A phenylalanine sat in a surface loop of our target, offering its aromatic ring amid a crowd of acidic side chains. The target was a bacterial carrier domain-containing protein, or possibly one domain of it, and the binder was an antibody Fv. Every structure and binding change here came from a computational model judging predicted interfaces, and none was measured.

The target sequence was: MDKKEFLKAIAEILMTDENNLKEETELNFFSDFDSIAALEISMLYEKKLNIEVFPMEIKKKKTIKDLLELGKFI

The starting antibody was: VH: QVQLVQSGAEVKKPGASVKVSCKASGYTFTKYAINWMRQAPGQGLEWMGWIRPRIGATKYADKFQGRVTFTLDTSISTAYMELSRLRSDDTAVYYCARKNLELLAFAYWGQGTLVTVSS VL: DVVMTQSPLSLPVTLGQPASISCRSSQSLSSPGEGDPLHWYLQKPGQSPQLLIYKASNRASGVPDRFSGSGSGTDFTLKISRVEAEDVGVYYCMQNRQVPHTFGQGTKLEIK

Folding the sequences together gives this model.
């Protein structure tokens, strides 16, 4: 899974378009960034990137940049 | 072309339940949440919650928690809203809607379903 | 919950004259670098709501340029530069910055 595919998957979980996701974009800007979304994102990391991360750790992330760093895309 | 087509009007007695359908077409049903709103006669719009088809997750506004259930039939691209223990003040037009994700706004609305609750 | 307050609730207007509708949120809707998720809808008589303005100031496709939106944070305005007969209906602001998503009470625009 490359960076573009990852951002598209994140956008789908957050109920937005990938064009609305910039590195500086705050996750809490999206009203759909809740515990359910954090679980889906955690599953995305595990299933597609082989990165084990708990949903609580995802909820502590602040920006799209943090997600990209965790995924080793930057 | 995105379309949301709802089931027809319903007349119910207090204490009954109603189930409104919303058939989606023109897009990949599993990629987008279906949101539900209602509008009592002569009143404003009220958000009731959403359902995410991909995982079946739901969110309900606190006011409706415990009385409303959202469900899906993905084989026919249809969402359902069931409201139980109906009261006369549940008389409203019920809408399903979907976001345009780029605009972050509800750009696509069903035609509405009038539910009348009377003795 | 974010409470959305519209003013006025009733707006009789003479054809060809301007109209202005205020929407105030109980909490800021802003985020750095993002358009505010405050949207305006028109519900014409007997119809479903239709999107007019998204992210405070952007006209939806097919919306005449006599409609404009402005504002940020907690204070938002919808303006109609010259009211036409087809503009009759109820105008709603709506925020989806937070759950629950909430609407203003509506402003009924009528031709006097």
């Amino acid at each position: 899974m490359d960076k573009k595919e990852f951002l598209k998957a994140i956008a789908e979980i957050l109920m937005t378009d990938e064009n609305n996701l910039k590195e500086e974009t705050e996750l809490n800007f999206f009203s759909d960034f809740d515990s359910i979304a954090a679980l889906e994102i955690s599953m995305l990391y595990e299933k597609k990137l082989n990165i084990e991360v708990f949903p609580m750790e995802i909820k502590k992330k602040k920006t799209i940049k943090d997600l990209l760093e965790l995924g080793k895309f930057i | 072309q995105v379309q949301l087509v709802q089931s027809g009007a319903e007349v119910k007695k207090p204490g009954a339940s109603v189930k409104v359908s919303c058939k989606a077409s023109g897009y990949t049903f599993t990629k987008y949440a279906i949101n539900w709103m209602r509008q009592a006669p002569g009143q404003g719009l009220e958000w009731m919650g959403w359902i995410r088809p991909r995982i079946g997750a739901t969110k309900y506004a606190d006011k409706f928690q415990g009385r409303v259930t959202f469900t899906l039939d993905t084989s026919i691209s249809t969402a359902y809203m069931e409201l139980s223990r109906l009261r006369s003040d549940d008389t409203a037009v019920y809408y399903c809607a979907r976001k345009n994700l780029e605009l972050l706004a509800f750009a696509y609305w069903g035609q509405g379903t009038l539910v009348t609750v009377s003795s | 919950d974010v409470v959305m307050t519209q003013s006025p609730l009733s707006l009789p207007v003479t054809l060809g004259q301007p109209a202005s509708i205020s929407c105030r949120s109980s909490q800021s809707l802003s985020s750095p670098g993002e358009g505010d998720p405050l949207h305006w809808y028109l519900q014409k008589p007997g119809q479903s709501p239709q999107l007019l303005i998204y992210k405070a100031s952007n006209r939806a496709s097919g919306v005449p340029d006599r409609f404009s939106g402005s504002g940020s944070g907690t204070d938002f305005t919808l303006k109609i530069s010259r009211v036409e007969a087809e503009d009759v209906g109820v105008y709603y602001c709506m925020q989806n910055r937070q759950v629950p998503h909430t609407f203003g009470q509506g402003t009924k625009l009528e031709i006097k």

Numbering ran sequentially along each chain, following no antibody scheme. Antibody residues carry VH or VL here, and all others belong to the target.

At the outset, VL S31, VL E34, VL P37, VL R97 and VH L104 surrounded that phenylalanine, F29. VH L101 lay along M15, T16 and D17, while basic VH side chains paired with the target's E12, D32, D34 and E40. This design was the first lead, and each step was built on the current lead and compared with it.

The first step, VH K99R, gave a predicted loss. In CDR-H3, the lysine had formed both a salt bridge with D32 and a hydrogen bond to the backbone of M15. Arginine kept only the bridge, suggesting that its broader head could not serve both partners.

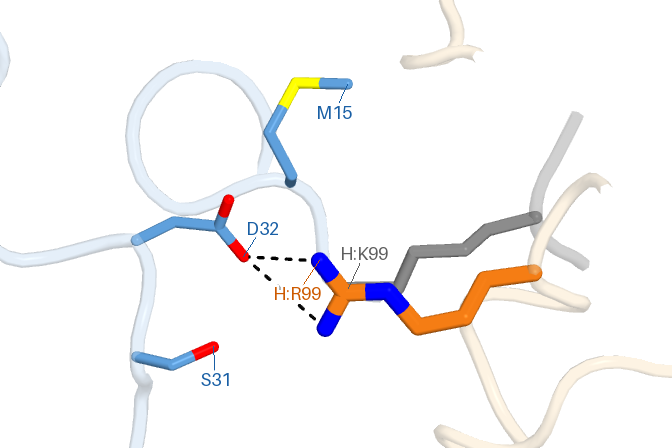
VH K99R is shown near M15, S31 and D32, with the old side chain gray, the new one orange and the target residues blue. Throughout, dashed lines are the polar contacts of just the one model drawn; only those that persist from model to model count as bonds in the text.

Next came VH I55H in CDR-H2, and with it a predicted loss. Isoleucine had grazed I36 and E40, whereas histidine brushed only E40. New contacts appeared at E24 and E26, but VH K59 lost its bridge to D34, and VL N96 its backbone hydrogen bond to the target's S31. The cost may therefore have been indirect.

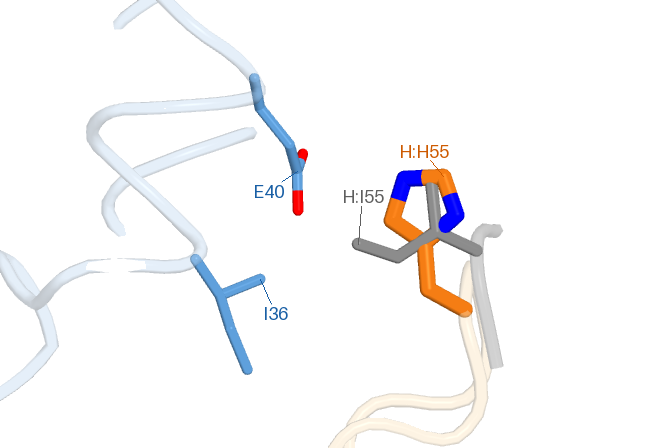
VH I55H is shown beside the target's I36 and E40.

The swap VH E102P in CDR-H3 produced a predicted loss. Glutamate had rested against D17, despite their shared charge, while its backbone hydrogen-bonded to N20. Proline still touched D17 but gave up that bond, and the VH K59 and VL N96 links went too. Its rigid backbone, lacking an amide hydrogen, probably suited this spot poorly.

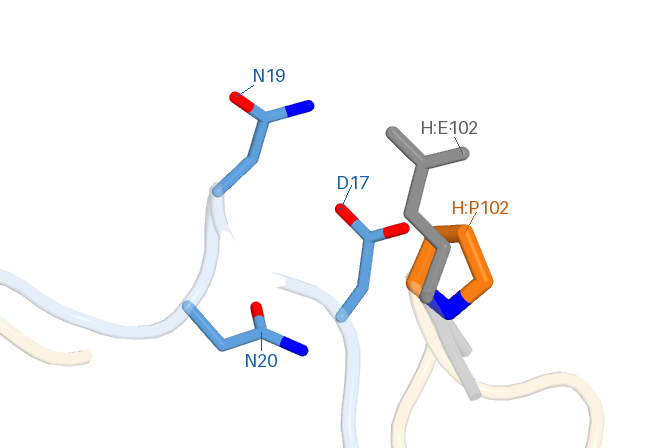
VH E102P appears with the target's D17, N19 and N20.

In CDR-L1, VL G33N brought a predicted gain. Glycine had made no lasting contact, and asparagine now lay against E24, plausibly extending the interface with a polar group suited to that surface. Elsewhere, VH R54 settled against E12 and VH A33 left M15. This design became the current lead.

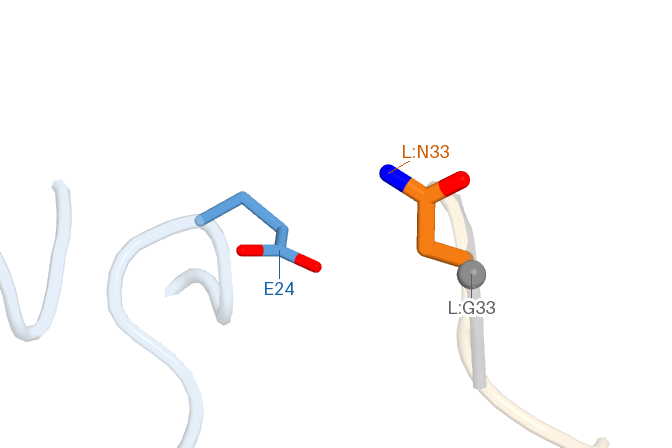
VL G33N is drawn next to the target's E24.

A step to VL R97K in CDR-L3 resulted in a large predicted loss. Arginine had leaned on F29 and hydrogen-bonded to the backbone of N28. With lysine, the model could not place the antibody reliably, leaving no new contacts to interpret. Positive charge alone was apparently insufficient.

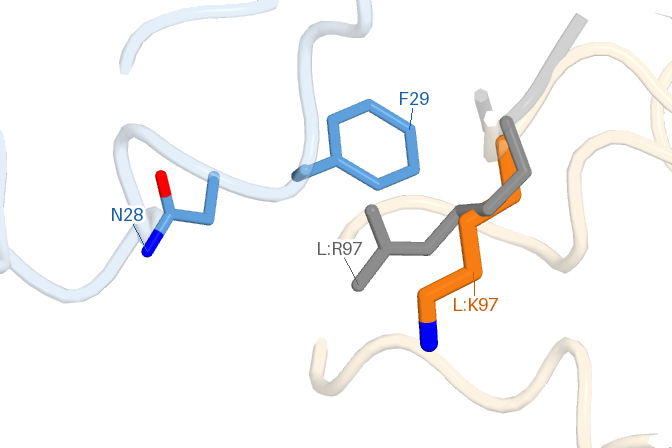
VL R97K is shown with the target's N28 and F29.

Pairing VH E102R with VL S31A led to a predicted loss. The arginine bridged to D17 and kept the backbone bond to N20, though it only rested against N19, which glutamate hydrogen-bonded in the current lead. Alanine touched F29 as serine had. VL R97 gained a bond to the F29 backbone, while VL P32 left E26 and VL N96 released the target's S31. This step alone could not separate the two swaps.

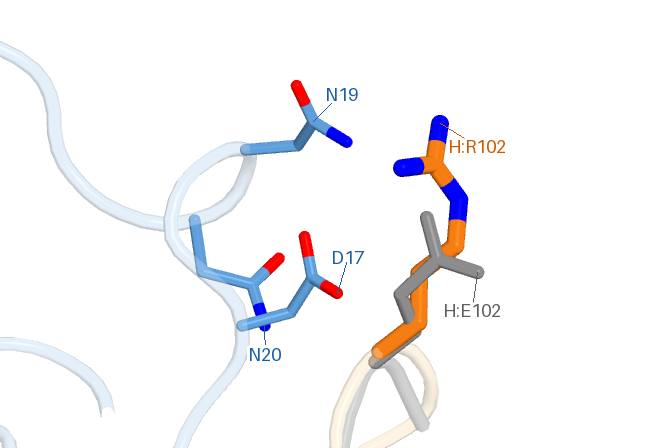
VH E102R, one swap of the pair, appears beside the target's D17, N19 and N20.

For VH E102R with VL P37L, the outcome was a predicted loss. Arginine touched D17 without hydrogen bonds to N19 or N20. In CDR-L1, leucine found no stable contact where proline had met F29, and VL P32 slipped off E26. Either loop could have contributed.

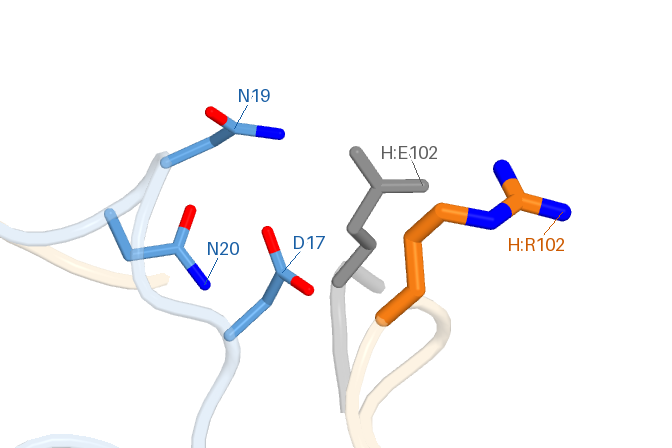
The VH E102R swap is drawn among the target's D17, N19 and N20.

Then VL H101Y, in CDR-L3, gave a large predicted loss. Histidine had scarcely reached the target's S31, and tyrosine hydrogen-bonded to it. Packing was also added at M15 and I36, but the bridges from VH R54 to E12 and VH K59 to D34 disappeared. The bigger ring may have shifted the antibody, buying a local bond at the expense of distant ones.

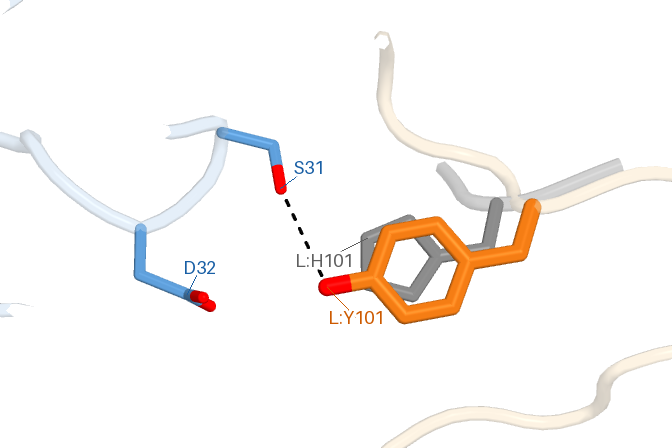
VL H101Y is shown near the target's S31 and D32.

Together, VH W50L and VL N96S produced a large predicted loss. The CDR-H2 tryptophan had contacted M15 and hydrogen-bonded to D32, and leucine, smaller and without a side-chain donor, did neither. In CDR-L3, the backbone bond to the target's S31 faded to a glancing touch. VH K99 also lost its bridge to D32, and VH R54 let go of E12. A weakened network around D32 seemed a likely cause, though neither swap was tested alone.

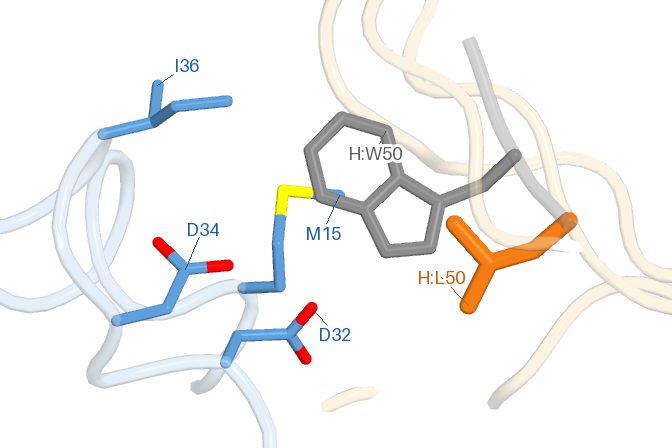
VH W50L appears with the target's M15, D32, D34 and I36.

The next step combined VL R97Y and VL V99Q, for a large predicted loss. The arginine had held N28 and F29, and the valine had rested on the target's S31. No trustworthy arrangement of the new complex emerged, so contacts could not apportion the damage.

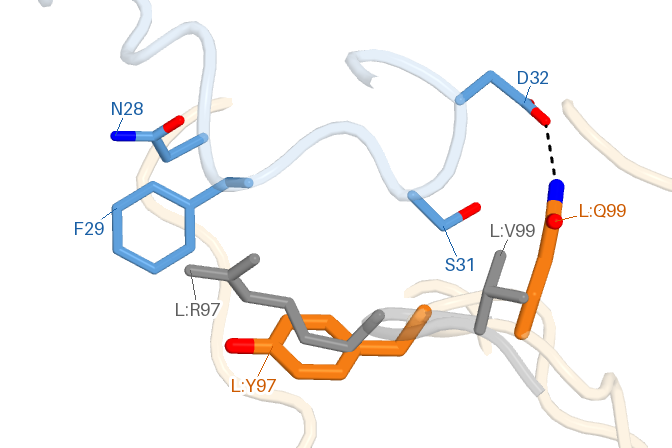
VL R97Y and VL V99Q are drawn with the target's N28, F29, S31 and D32.

On its own, VH E102R left predicted binding about level, and the current lead stayed. Arginine kept the D17 contact and the backbone bond to N20. It removed the like-charge pairing, but dropped the N19 bond and formed no salt bridge. That suggested the earlier paired losses arose from VL S31A and VL P37L, or from their combination with the arginine.

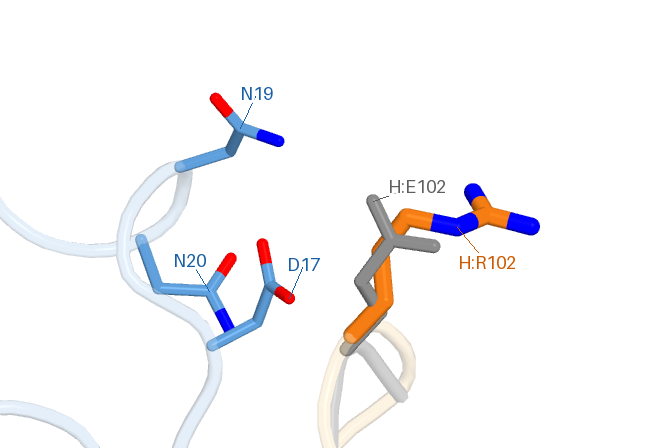
VH E102R is shown facing the target's D17, N19 and N20.

With VH R52Q and VL R97H came a large predicted loss. In CDR-H2, VH R52 had bridged to E40, lain against M15 and bonded to the backbone of I13, while VL R97 had engaged N28 and F29. Both replacements were shorter and largely uncharged, but the modelled complex was too uncertain to show what either did.

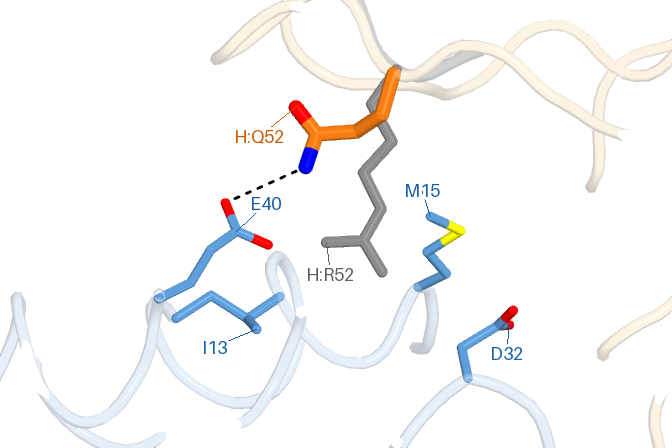
VH R52Q appears among the target's I13, M15, D32 and E40.

Swapping in VL G35P and VL P37L yielded a predicted gain. Proline only skimmed F29, as glycine had, and this time leucine took over the old proline's contact with the ring. VL E34 gained a salt bridge to K22, although VH K59 lost D34, and both VL N96 and VL V99 lost their contacts with the target's S31. Perhaps the new proline shaped CDR-L1 so that leucine could fit, but neither swap was isolated. Both joined VL G33N in the current lead.

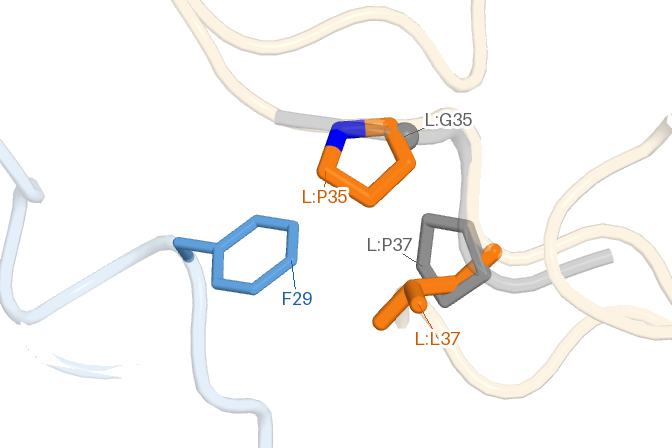
VL G35P and VL P37L are shown beside the target's F29.

On this new background, VH E102R made no appreciable predicted difference and was not kept. Both residues touched D17 and bonded through the backbone to N20, again suggesting that the main chain mattered more than the charge.

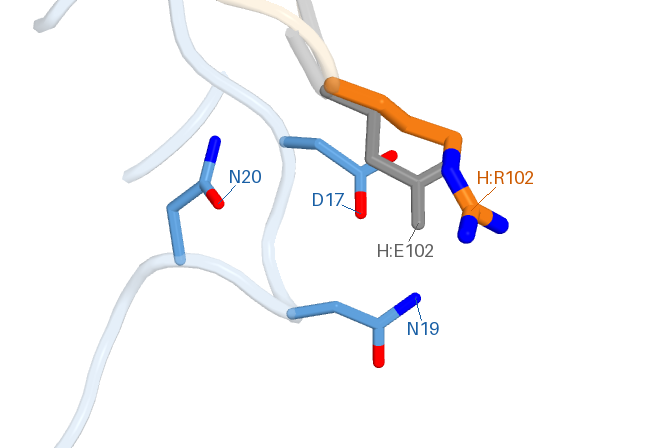
VH E102R is drawn with the target's D17, N19 and N20.

The single swap VL R97V caused a large predicted loss. Valine engaged neither N28 nor F29 and merely brushed the target's S31, while VH K99 lost its bond to the M15 backbone. Taken with the lysine result, this suggested a need for both the reach of arginine and its flat, hydrogen-bonding head.

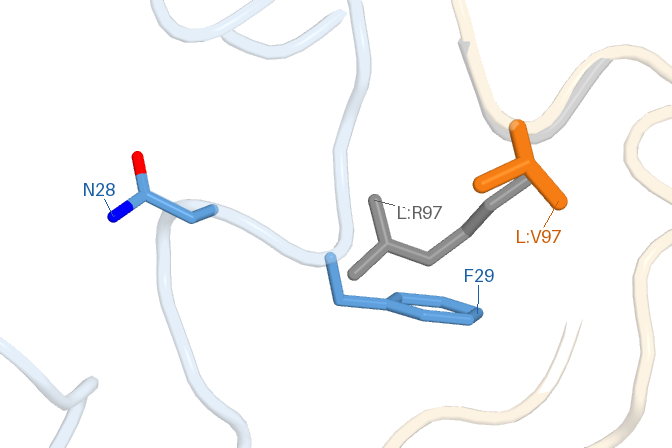
VL R97V appears near the target's N28 and F29.

Combining VH I55V with VH E102R left predicted binding essentially unchanged, so neither was carried forward. Valine lay against E40, whereas isoleucine had only grazed I36. Arginine preserved the D17 and N20 contacts, but VL K55 lost its own hydrogen bond to N20. Small effects may have cancelled.

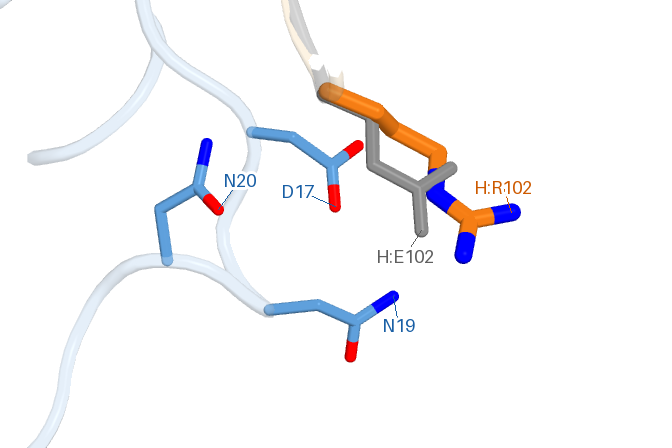
VH E102R, from this pair, is shown by the target's D17, N19 and N20.

The best design overall thus carried VL G33N, VL G35P and VL P37L, all in CDR-L1. It had a confidently modelled interface and a large predicted gain over the start.

Its sequences were: VH: QVQLVQSGAEVKKPGASVKVSCKASGYTFTKYAINWMRQAPGQGLEWMGWIRPRIGATKYADKFQGRVTFTLDTSISTAYMELSRLRSDDTAVYYCARKNLELLAFAYWGQGTLVTVSS VL: DVVMTQSPLSLPVTLGQPASISCRSSQSLSSPNEPDLLHWYLQKPGQSPQLLIYKASNRASGVPDRFSGSGSGTDFTLKISRVEAEDVGVYYCMQNRQVPHTFGQGTKLEIK

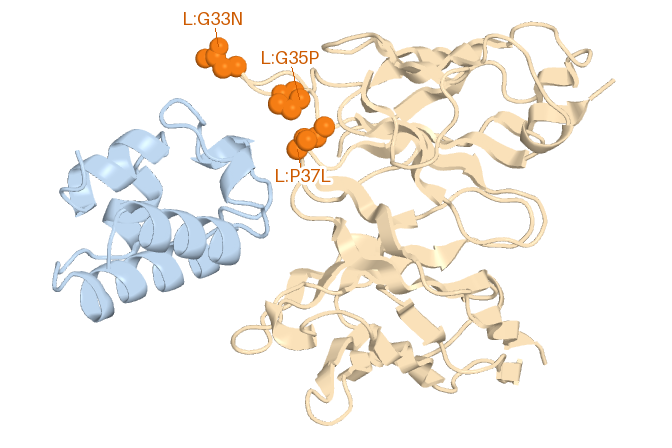
The whole final complex is shown with the target pale blue, the antibody pale orange, and the side chains of VL G33N, VL G35P and VL P37L as orange spheres.

So what did this target want from a binder? The predictions favored an enclosure around F29, built from leucines at VL 37 and VH 104 together with VL S31, VL E34 and especially VL R97, which also held the N28 backbone. Leucine at VL 37 was favored only alongside proline at VL 35. At the rim, they favored an asparagine at VL 33 against E24, with VL E34 pairing with K22.

Across the acidic surface, the favored design kept basic side chains: VH R52 for D32, D34 and E40, VH R54 for E40, and specifically a lysine at VH 99 for D32 and the M15 backbone. Hydrophobic VH L101 covered M15 through D17, and VH 102 accepted either glutamate or arginine, with its backbone bonded to N20.

The predictions argued against replacing VL R97, even with lysine, and against proline at VH 102, histidine at VH 55 or tyrosine at VL 101. Removing VH W50 or VH R52 also looked risky, though that evidence came only from paired swaps.